# Substitutions in an antibody against NifW

The target was the nitrogenase-stabilizing/protective protein NifW from Xanthobacter.

Target sequence: MSIIDKLKSLHSAEEFFEVLQVEYQPEVLQVLRLHILRRMGQYLVSAEFDGMSEEEIYSAAQTMLGQAYADFIASNPMAERVFKVLKEHDPNRPAAPAAKPAFVQLGSLKTGS

Starting antibody Fv, numbered sequentially along each chain: VH: QVQLVQSGAEVKKPGSSVKVSCKASGYDFGSYTIHWVRQAPGQGLEWIGVIFPKVGFIAYNQKFKGRATITADKSTSTAYMELSSLRSEDTAVYYCARRKPSEDIDDRLFDVWGQGTLVTVSS VL: QIQLTQSPSSLSASVGDRVTITCSASSSVSAMYWYQQKPGKAPKAWIYKTSTLFSGVPSRFSGSGSGTDYTLTISSLQPEDFATYYCQQLTVPNYTFGGGTKVEIK

A model of the two together, with the target as the first chain:
Amino acid sequence: MSIIDKLKSLHSAEEFFEVLQVEYQPEVLQVLRLHILRRMGQYLVSAEFDGMSEEEIYSAAQTMLGQAYADFIASNPMAERVFKVLKEHDPNRPAAPAAKPAFVQLGSLKTGS
Amino acid sequence: QVQLVQSGAEVKKPGSSVKVSCKASGYDFGSYTIHWVRQAPGQGLEWIGVIFPKVGFIAYNQKFKGRATITADKSTSTAYMELSSLRSEDTAVYYCARRKPSEDIDDRLFDVWGQGTLVTVSS
Amino acid sequence: QIQLTQSPSSLSASVGDRVTITCSASSSVSAMYWYQQKPGKAPKAWIYKTSTLFSGVPSRFSGSGSGTDYTLTISSLQPEDFATYYCQQLTVPNYTFGGGTKVEIK
């Protein structure tokens, strides 16, 4: 299955972050869920992928998602407030989004539901 | 007044590294993204990558993955781009440019540019 | 990735002439952006969202196009318009620029 086919099959904002291995704060994403879904839908409909390798497409999608998330934090008042509160609580939190490990931690954490 | 002021020209040998600085003034440094773009002699512009200091987002053009490192120091309002394993093809003027964050995918332009830093790679 | 091809690569024209610069994308894009660069200077934002002039850009400049074909037009060339003009796309995975069009005034 191509990365584009995989991305088109996703139904939640969290799935995009998990598949593309882009770090996020769950409390912030709850505010931005619909913005992320709308942006990724626009991207998948309008973007041209012809002539790109799977690695190039994956990297570009990571950049699109990460850039959108960062932009929405800066431009959405509620998301910005939540982000600031989380940053103040843990000021040593890594500044840059980073890819998560290859496997989501399924059996050891409550972060799913 | 908004300014991006870059470090001076550098001459480097193949295989070495260069680190270019971009000091911002006149605006809230963390609230804009900083992009790095280069221009080889007689050539067009080429995007290298982006940093958004407020959120901590960093991304690179895949062409430069593994060679480019973009960082920022909020306390000095300065962004940095380091390029390693230099080759003669890396000879170019390197620019920093800022972009305002936006929810509109089509409202994304580089409104302020640094003056450029010439990096020459020669044996 | 998307390639942007500008045409012509250079041109020479007289004050008052109408000048048209084209930018062709290898695949469809949603919008085109234009920058003006004078010798020894950084690029300046000029046109964004295909047809919207950046603040301070004279009304003799216009942009148009859709899909793969975009243009920048100067309706009456002035001496201060001597520069190289670059197109840029931002919509698809990488930011890419055209090779530039150098405009020279006779």
């Amino acid at each position: 299955m191509s990365i584009i086919d995989k991305l088109k099959s996703l139904h939640s904002a969290e799935e995009f972050f998990e598949v593309l291995q882009v770090e996020y704060q769950p409390e912030v994403l709850q505010v931005l869920r619909l913005h992320i879904l709308r942006r990724m839908g626009q991207y998948l409909v309008s973007a041209e992928f012809d002539g790109m390798s799977e690695e190039e497409i994956y990297s570009a999608a990571q950049t699109m998602l990460g850039q959108a998330y960062a932009d929405f934090i800066a431009s959405n008042p509620m998301a910005e407030r939540v982000f600031k509160v989380l940053k103040e609580h843990d000021p040593n939190r890594p500044a840059a989004p980073a890819a998560k490990p290859a496997f989501v931690q399924l059996g050891s954490l409550k972060t799913g539901s | 007044q908004v300014q991006l002021v870059q470090s001076g020209a550098e001459v480097k040998k193949p295989g070495s590294s260069v680190k270019v600085s971009c000091k911002a003034s006149g605006y809230d440094f963390g609230s804009y993204t900083i992009h790095w773009v280069r221009q080889a002699p007689g050539q067009g512009l080429e995007w290298i990558g982006v940093i958004f200091p407020k959120v901590g987002f960093i991304a690179y053009n895949q062409k430069f993955k593994g060679r480019a490192t973009i960082t920022a120091d909020k306390s000095t309002s300065t962004a940095y781009m380091e390029l390693s394993s230099l080759r003669s093809e890396d000879t170019a003027v390197y620019y920093c440019a800022r972009r305002k964050p936006s929810e509109d995918i089509d409202d994304r332009l580089f409104d302020v540019w640094g003056q450029g830093t010439l990096v020459t790679v020669s044996s | 990735q998307i390639q942007l091809t500008q045409s012509p690569s250079s041109l020479s024209a007289s004050v008052g002439d109408r000048v048209t610069i084209t930018c062709s994308a290898s695949s469809s894009v949603s919008a085109m952006y234009w920058y003006q660069q004078k010798p020894g200077k950084a690029p300046k934002a000029w046109i964004y969202k295909t047809s919207t002039l950046f603040s301070g850009v004279p009304s003799r400049f216009s942009g148009s196009g859709s899909g793969t074909d975009y243009t920048l037009t100067i309706s009456s060339l002035q001496p201060e318009d001597f520069a190289t003009y670059y197109c840029q796309q931002l919509t698809v995975p990488n930011y890419t620029f055209g090779g530039g069009t150098k405009v020279e005034i006779k």

Nothing was measured at the bench; every structure and every effect on binding came from a model's predictions.

## Step 1: G to R at heavy position 56

For binding to the target, G to R at heavy position 56 was predicted to be about neutral. The glycine, in CDR-H2, had no consistent partner, and the arginine only grazed target Q105. The antibody shifted, gaining a backbone hydrogen bond between heavy I58 and target L106 while losing the hydrogen bond between heavy Q62 and target S59. Those changes may have offset each other. The starting design remained the incumbent, the best design so far.

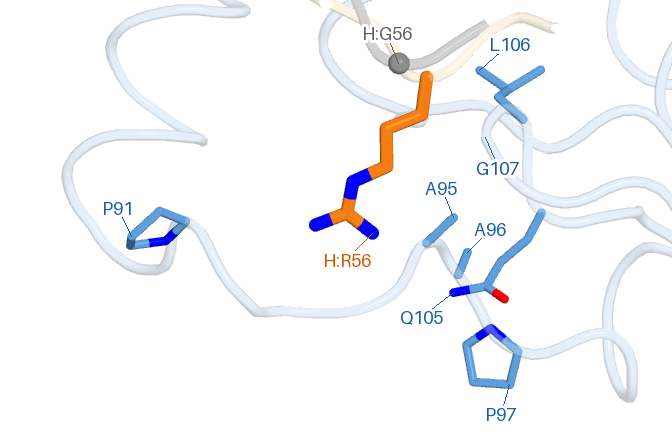
G to R at heavy position 56, with the old residue in gray, the new one in orange and target residues, including Q105 and L106, in blue. Throughout, dashed lines are the polar contacts of just the one model drawn; the description keeps to bonds found in a majority of the models.

## Step 2: I to T at heavy position 58

The variant with I to T at heavy position 58 was predicted to bind about as strongly as the incumbent. Neither residue held a lasting contact with the target, which may explain why a smaller, more polar side chain was tolerated here in CDR-H2, even though the pose moved. The substitution was not kept.

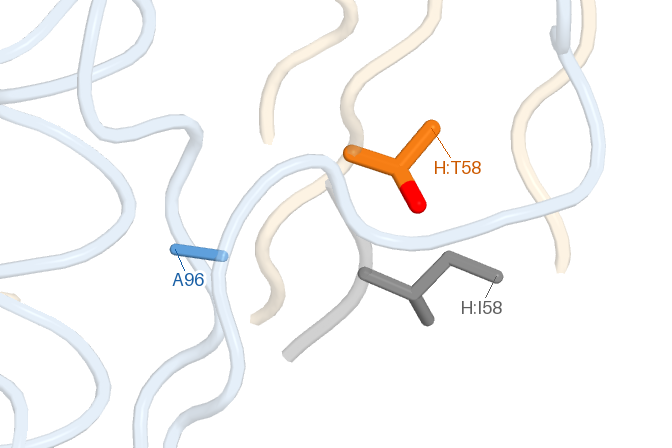
I to T at heavy position 58, with target A96.

## Step 3: V to N, G to L and E to S at heavy positions 50, 56 and 103

The model suggested that V to N at heavy position 50, G to L at 56 and E to S at 103 together hindered recognition of the target. In CDR-H2, heavy N50 made a hydrogen bond to target Q67, which the valine had only brushed, and heavy L56 lightly touched target K110 and T111. In CDR-H3, heavy S103 kept the glutamate's backbone hydrogen bond to target R39 and its packing on F72, but lost S75.

The pose also shifted, and heavy R108 came close to target R39. Bringing positive charges together while removing a nearby negative one could have been costly, though no single substitution could be blamed. The incumbent stayed.

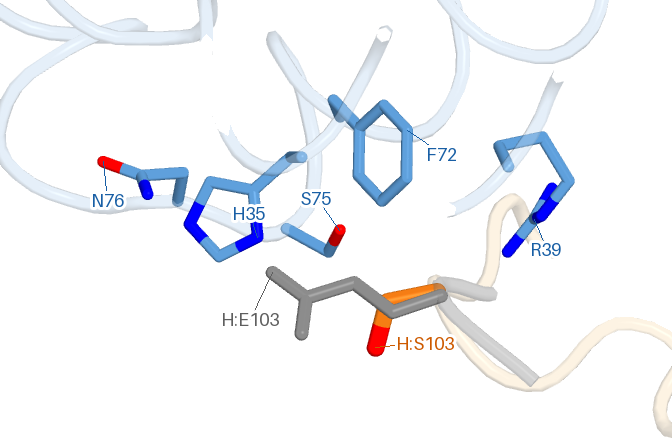
E to S at heavy position 103, with target R39, F72 and S75.

## Step 4: S to A, T to F and I to M at heavy positions 31, 33 and 34

Introduced into the incumbent, S to A at heavy position 31, T to F at 33 and I to M at 34 produced a gain in predicted binding. All sat in CDR-H1, where positions 31 and 34 had no stable target contact before or after. Heavy T33 had only skimmed target Q67 and D71, whereas F33 packed against Q67, A70 and D71. Meanwhile, heavy P101 lost its packing on target D71.

A broad aromatic ring covering more of the target helix was a plausible explanation, but the substitutions were not tested separately. All three were carried forward in the new incumbent.

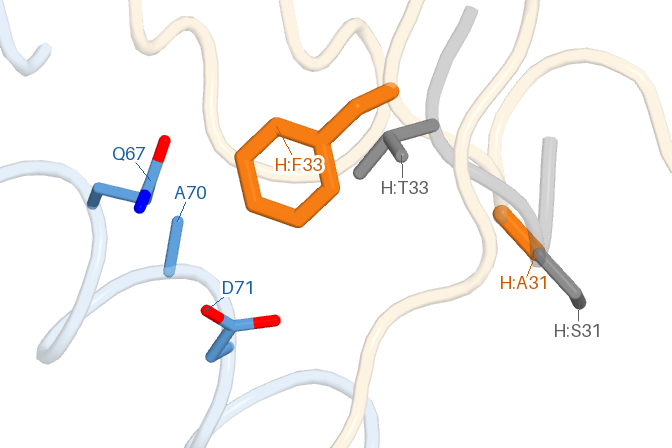
T to F at heavy position 33 and S to A at 31, with target Q67, A70 and D71.

## Step 5: R to K at heavy position 99

With R to K at heavy position 99, the modelled interaction suffered badly. The CDR-H3 arginine had formed a salt bridge with target D71. Lysine preserved the positive charge, yet the variant could not be placed reliably on the target, leaving no trustworthy contacts to explain the drop. The incumbent was retained.

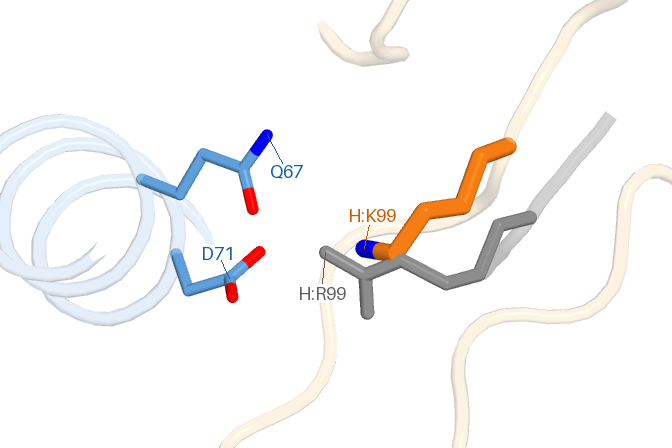
R to K at heavy position 99, with target Q67 and D71.

## Step 6: T to F at light position 91

Carrying T to F at light position 91, the computed complex appeared far less stable than the incumbent's. The threonine, in CDR-L3, had made glancing contact with target Y43 and S46. Phenylalanine found no regular partner, the pose shifted, and light P93 lost its packing on target M64. The ring may have been too bulky for this part of the loop, and it was dropped.

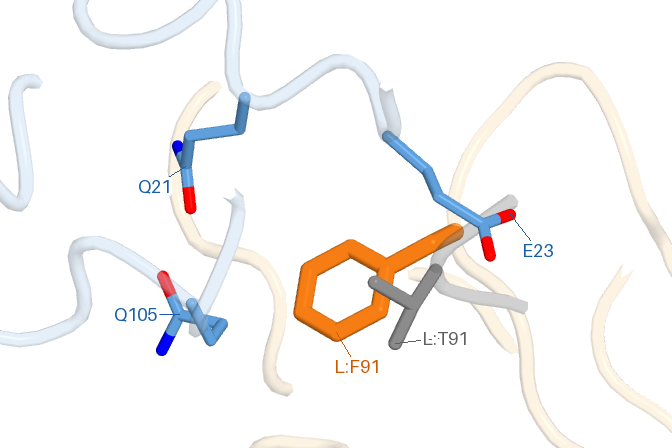
T to F at light position 91, with the old binder laid onto the new pose and target Q21, E23 and Q105 drawn.

## Step 7: T to Y at light position 91

For predicted binding, T to Y at light position 91 was strongly detrimental. Tyrosine gave up the threonine's faint contacts with target Y43 and S46 and made no lasting ones of its own. Elsewhere, target Q67 gained a hydrogen bond from heavy R99 and packing from light Y95, while heavy K74 approached the similarly charged target K87. These mixed changes did not explain so large a loss, although it fitted the idea that bulk was unwelcome here. The incumbent stood.

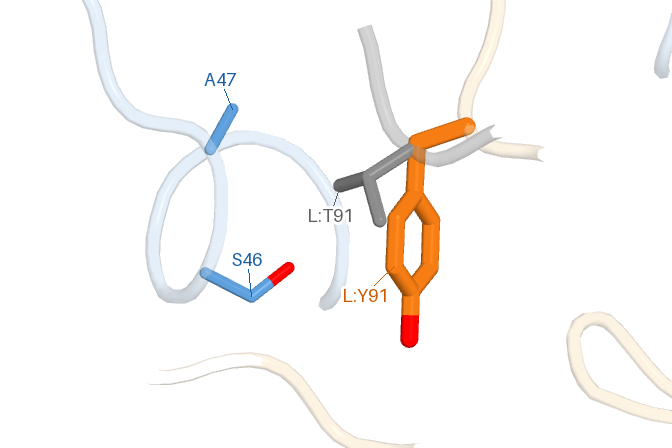
T to Y at light position 91, with target S46 and A47.

## Step 8: R to Y at heavy position 99

The variant with R to Y at heavy position 99 was expected to bind less strongly than the incumbent. Tyrosine still reached target D71, but through a hydrogen bond in place of the salt bridge. A rigid, neutral ring may have paired less well with the aspartate or fitted the space less comfortably. It was not carried forward.

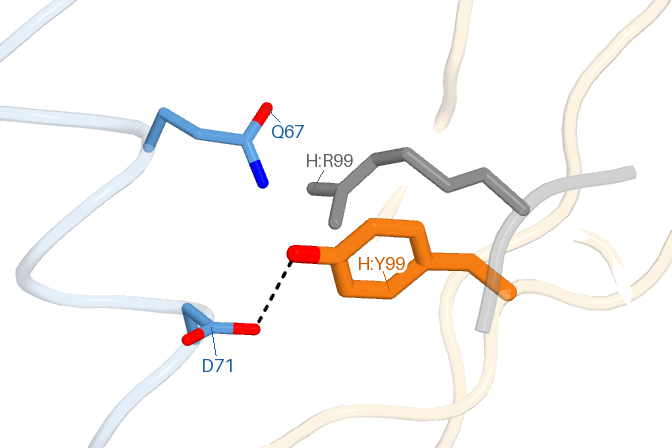
R to Y at heavy position 99, with target Q67 and D71.

## Step 9: T to L at light position 91

The model suggested that T to L at light position 91 severely hindered recognition. Where threonine had rested lightly by target Y43 and S46, leucine yielded no dependable binding geometry. Since an aliphatic side chain fared as poorly as the aromatic ones, threonine's small size or its polar, branched shape probably mattered to the loop. The incumbent kept it.

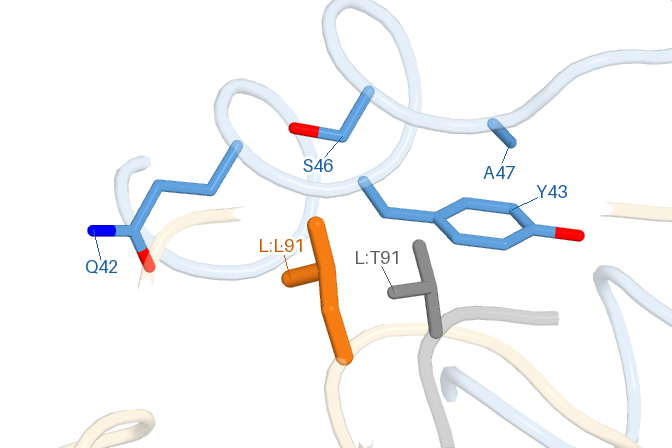
T to L at light position 91, with target Q42, Y43, S46 and A47.

## Step 10: F to R at heavy position 33

Placed in the incumbent, F to R at heavy position 33 produced a large loss in computed binding. Phenylalanine had covered target Q67, A70 and D71. Arginine packed on and hydrogen-bonded to Q67 and formed a salt bridge with D71, but no longer covered A70.

CDR-H3 lost contacts too: the heavy R99 salt bridge and heavy S102 backbone hydrogen bond to target D71 disappeared, as did the packing of heavy P101 on target A74. The new arginine seemed to compete for an aspartate that was already engaged, so an attractive contact came at its neighbours' expense. Phenylalanine stayed.

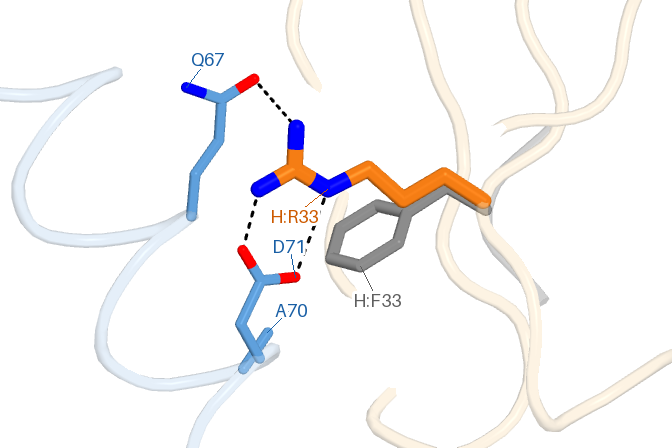
F to R at heavy position 33, with target Q67, A70 and D71.

## Step 11: P to V, P to L and R to S at heavy positions 53, 101 and 108

With P to V at heavy position 53, P to L at 101 and R to S at 108, the predicted interaction suffered greatly. Heavy P53, in CDR-H2, had lacked a steady partner. In CDR-H3, heavy P101 had sat against target A74, and heavy R108 had just reached target Y43 and Q67. The variant's placement was too uncertain to interpret. Removing prolines might have loosened both loops, but that could not be separated from losing the arginine. None was kept.

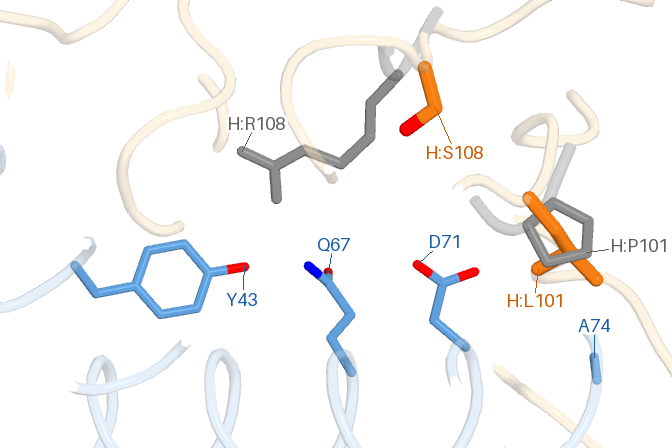
P to L at heavy position 101 and R to S at 108, with target Y43, Q67, D71 and A74.

## Step 12: I to Y at heavy position 105

Carrying I to Y at heavy position 105, the modelled complex appeared less stable than the incumbent's. The CDR-H3 isoleucine had nestled against target R39, Q42 and Y43. Tyrosine kept R39 and reached M64 but left the others, while heavy F57 traded target A70 for T63. The compact, branched side chain apparently matched this helical surface better, and it was retained.

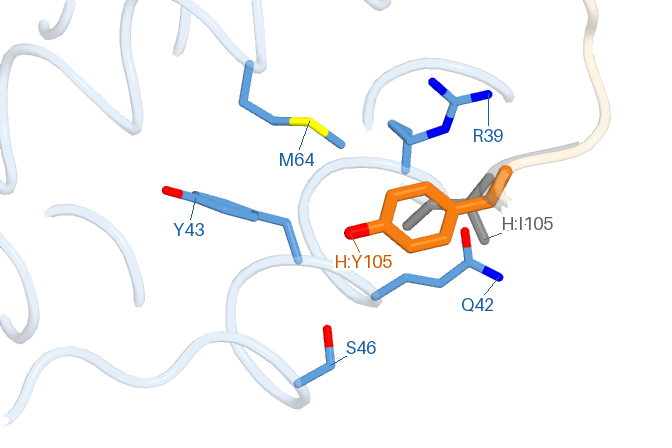
I to Y at heavy position 105, with target R39, Q42, Y43 and M64.

## Step 13: F to R, G to A and E to R at heavy positions 33, 56 and 103

For binding, the combination of F to R at heavy position 33, G to A at 56 and E to R at 103 was predicted to be highly detrimental. Heavy F33 had packed on target Q67, A70 and D71, while heavy G56 had no regular contact. Heavy E103 had packed on target F72, S75 and N76, with a hydrogen bond to N76 and a backbone one to R39.

No credible pose emerged for the variant. Arginine at heavy position 33 had already done poorly alone, and reversing a charge near target R39 may have added repulsion. The incumbent was unchanged.

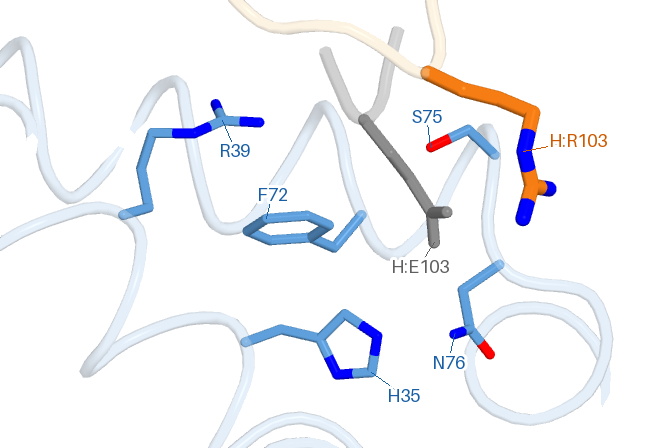
E to R at heavy position 103, with the variant laid onto the earlier design's pose beside target R39, F72, S75 and N76.

## Step 14: R to N at heavy position 99

The variant with R to N at heavy position 99 was predicted to bind more strongly than the incumbent. Asparagine surrendered the salt bridge to target D71 and made no persistent target contact itself. However, heavy P101 regained its packing on D71, and heavy V55 picked up target Y69.

The salt bridge was therefore dispensable in the model. Given the losses with lysine and tyrosine, one reading was that a short polar residue let its neighbours settle, whereas among the large ones arginine best repaid the space it occupied. This variant became the incumbent.

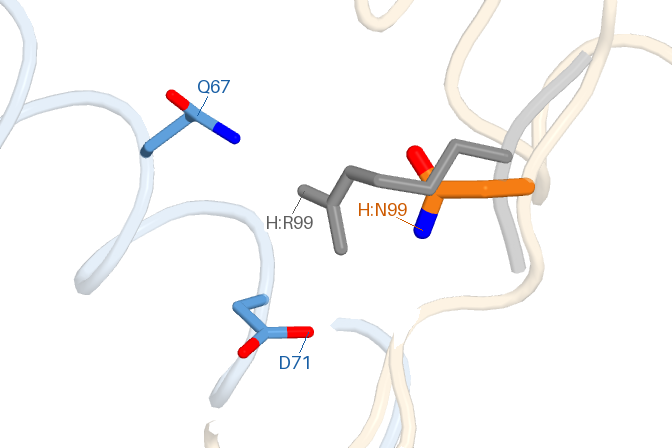
R to N at heavy position 99, with target Q67 and D71.

## Step 15: N to P at light position 94

The model suggested that N to P at light position 94 enhanced recognition. Neither residue steadily engaged the target, and the new contacts arose elsewhere: light V92 packed on target F49 and M52, and light S28 made a backbone hydrogen bond to target E48. Proline restricts the backbone and may have held CDR-L3 in a shape suited to this target loop. The substitution joined the incumbent.

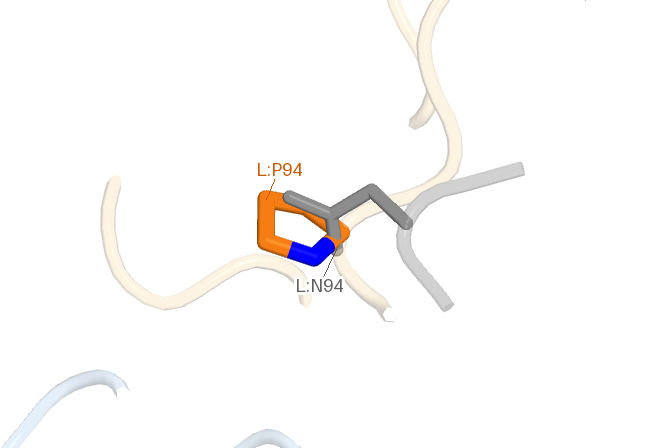
N to P at light position 94, with no target residue close enough to be drawn.

## Step 16: P to Y at light position 93

Introduced into the incumbent, P to Y at light position 93 produced a steep loss in predicted binding. The CDR-L3 proline had fitted against target A60, T63 and M64, along one face of a helix. With tyrosine, the model could not settle on a convincing complex. The larger ring may have crowded that face, or the loop may have needed proline's rigidity. Proline stayed.

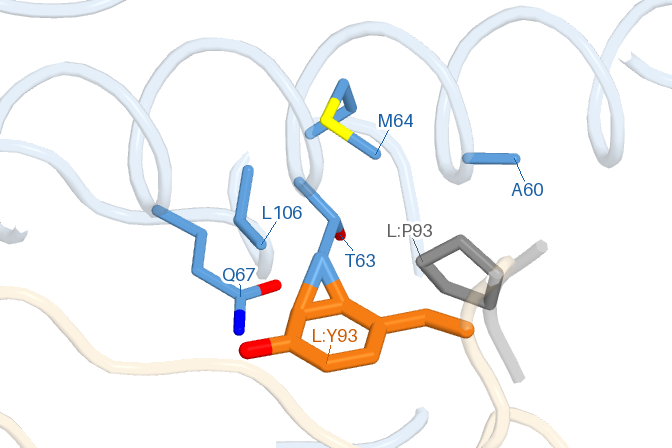
P to Y at light position 93, with target A60, T63, M64 and Q67.

## Step 17: S to R at light position 28

With S to R at light position 28, the computed interaction was essentially unaffected. This CDR-L1 position kept its backbone hydrogen bond to target E48, and arginine added packing on that residue without forming a salt bridge. A bond through the backbone probably depended little on the side chain. The incumbent held its place.

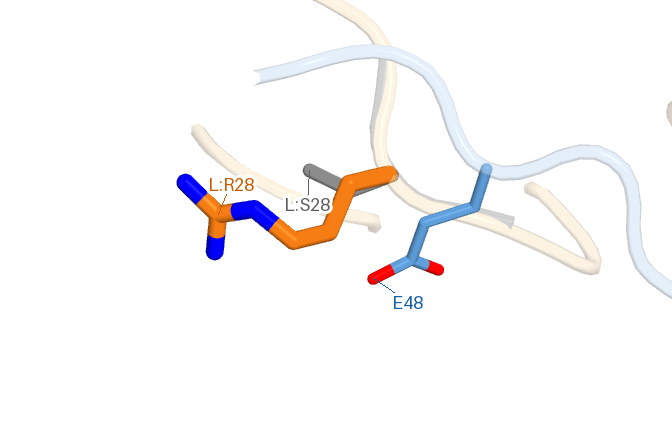
S to R at light position 28, with target E48.

## The final design

The best design overall came from step 15, and its predicted binding ranked far above the start's, with a confidently modelled interface. Its heavy chain carried S to A at position 31, T to F at 33, I to M at 34 and R to N at 99, and its light chain carried N to P at position 94.

Final sequence: VH: QVQLVQSGAEVKKPGSSVKVSCKASGYDFGAYFMHWVRQAPGQGLEWIGVIFPKVGFIAYNQKFKGRATITADKSTSTAYMELSSLRSEDTAVYYCARNKPSEDIDDRLFDVWGQGTLVTVSS VL: QIQLTQSPSSLSASVGDRVTITCSASSSVSAMYWYQQKPGKAPKAWIYKTSTLFSGVPSRFSGSGSGTDYTLTISSLQPEDFATYYCQQLTVPPYTFGGGTKVEIK

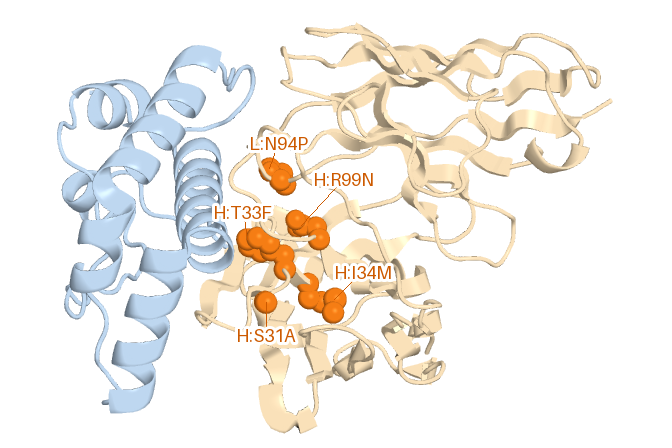
The whole final complex, with the target in pale blue, the binder in pale orange and the side chains that differ from the start as orange spheres.

## What NifW wants from a binder

The predictions favored close, largely nonpolar packing along the target helix from S59 to S75. Aromatic rings at heavy F33, F52 and F57 covered its middle, supported by compact side chains at heavy V55, A59 and P101 and light P93. Branched residues served the adjoining surfaces, with heavy I105 on target R39 and Y43, and light V92 on target F49, M52 and M64.

Polar contacts completed the final model, though most were never tested individually. Heavy K54 and R108 formed salt bridges with target E80 and D71, respectively. Heavy Q62 hydrogen-bonded to target S59, and light Y95 to target Q67. Backbone hydrogen bonds linked heavy S102 to target D71, heavy E103 to target R39 and light S28 to target E48.

Behind those contacts, the predictions favored a short polar asparagine at heavy position 99, a small threonine at light position 91 and a proline at light position 94. They argued against bulkier residues at light positions 91 and 93, tyrosine at heavy position 105, lysine or tyrosine at heavy position 99, and an arginine at heavy position 33, even though it could pair with target D71.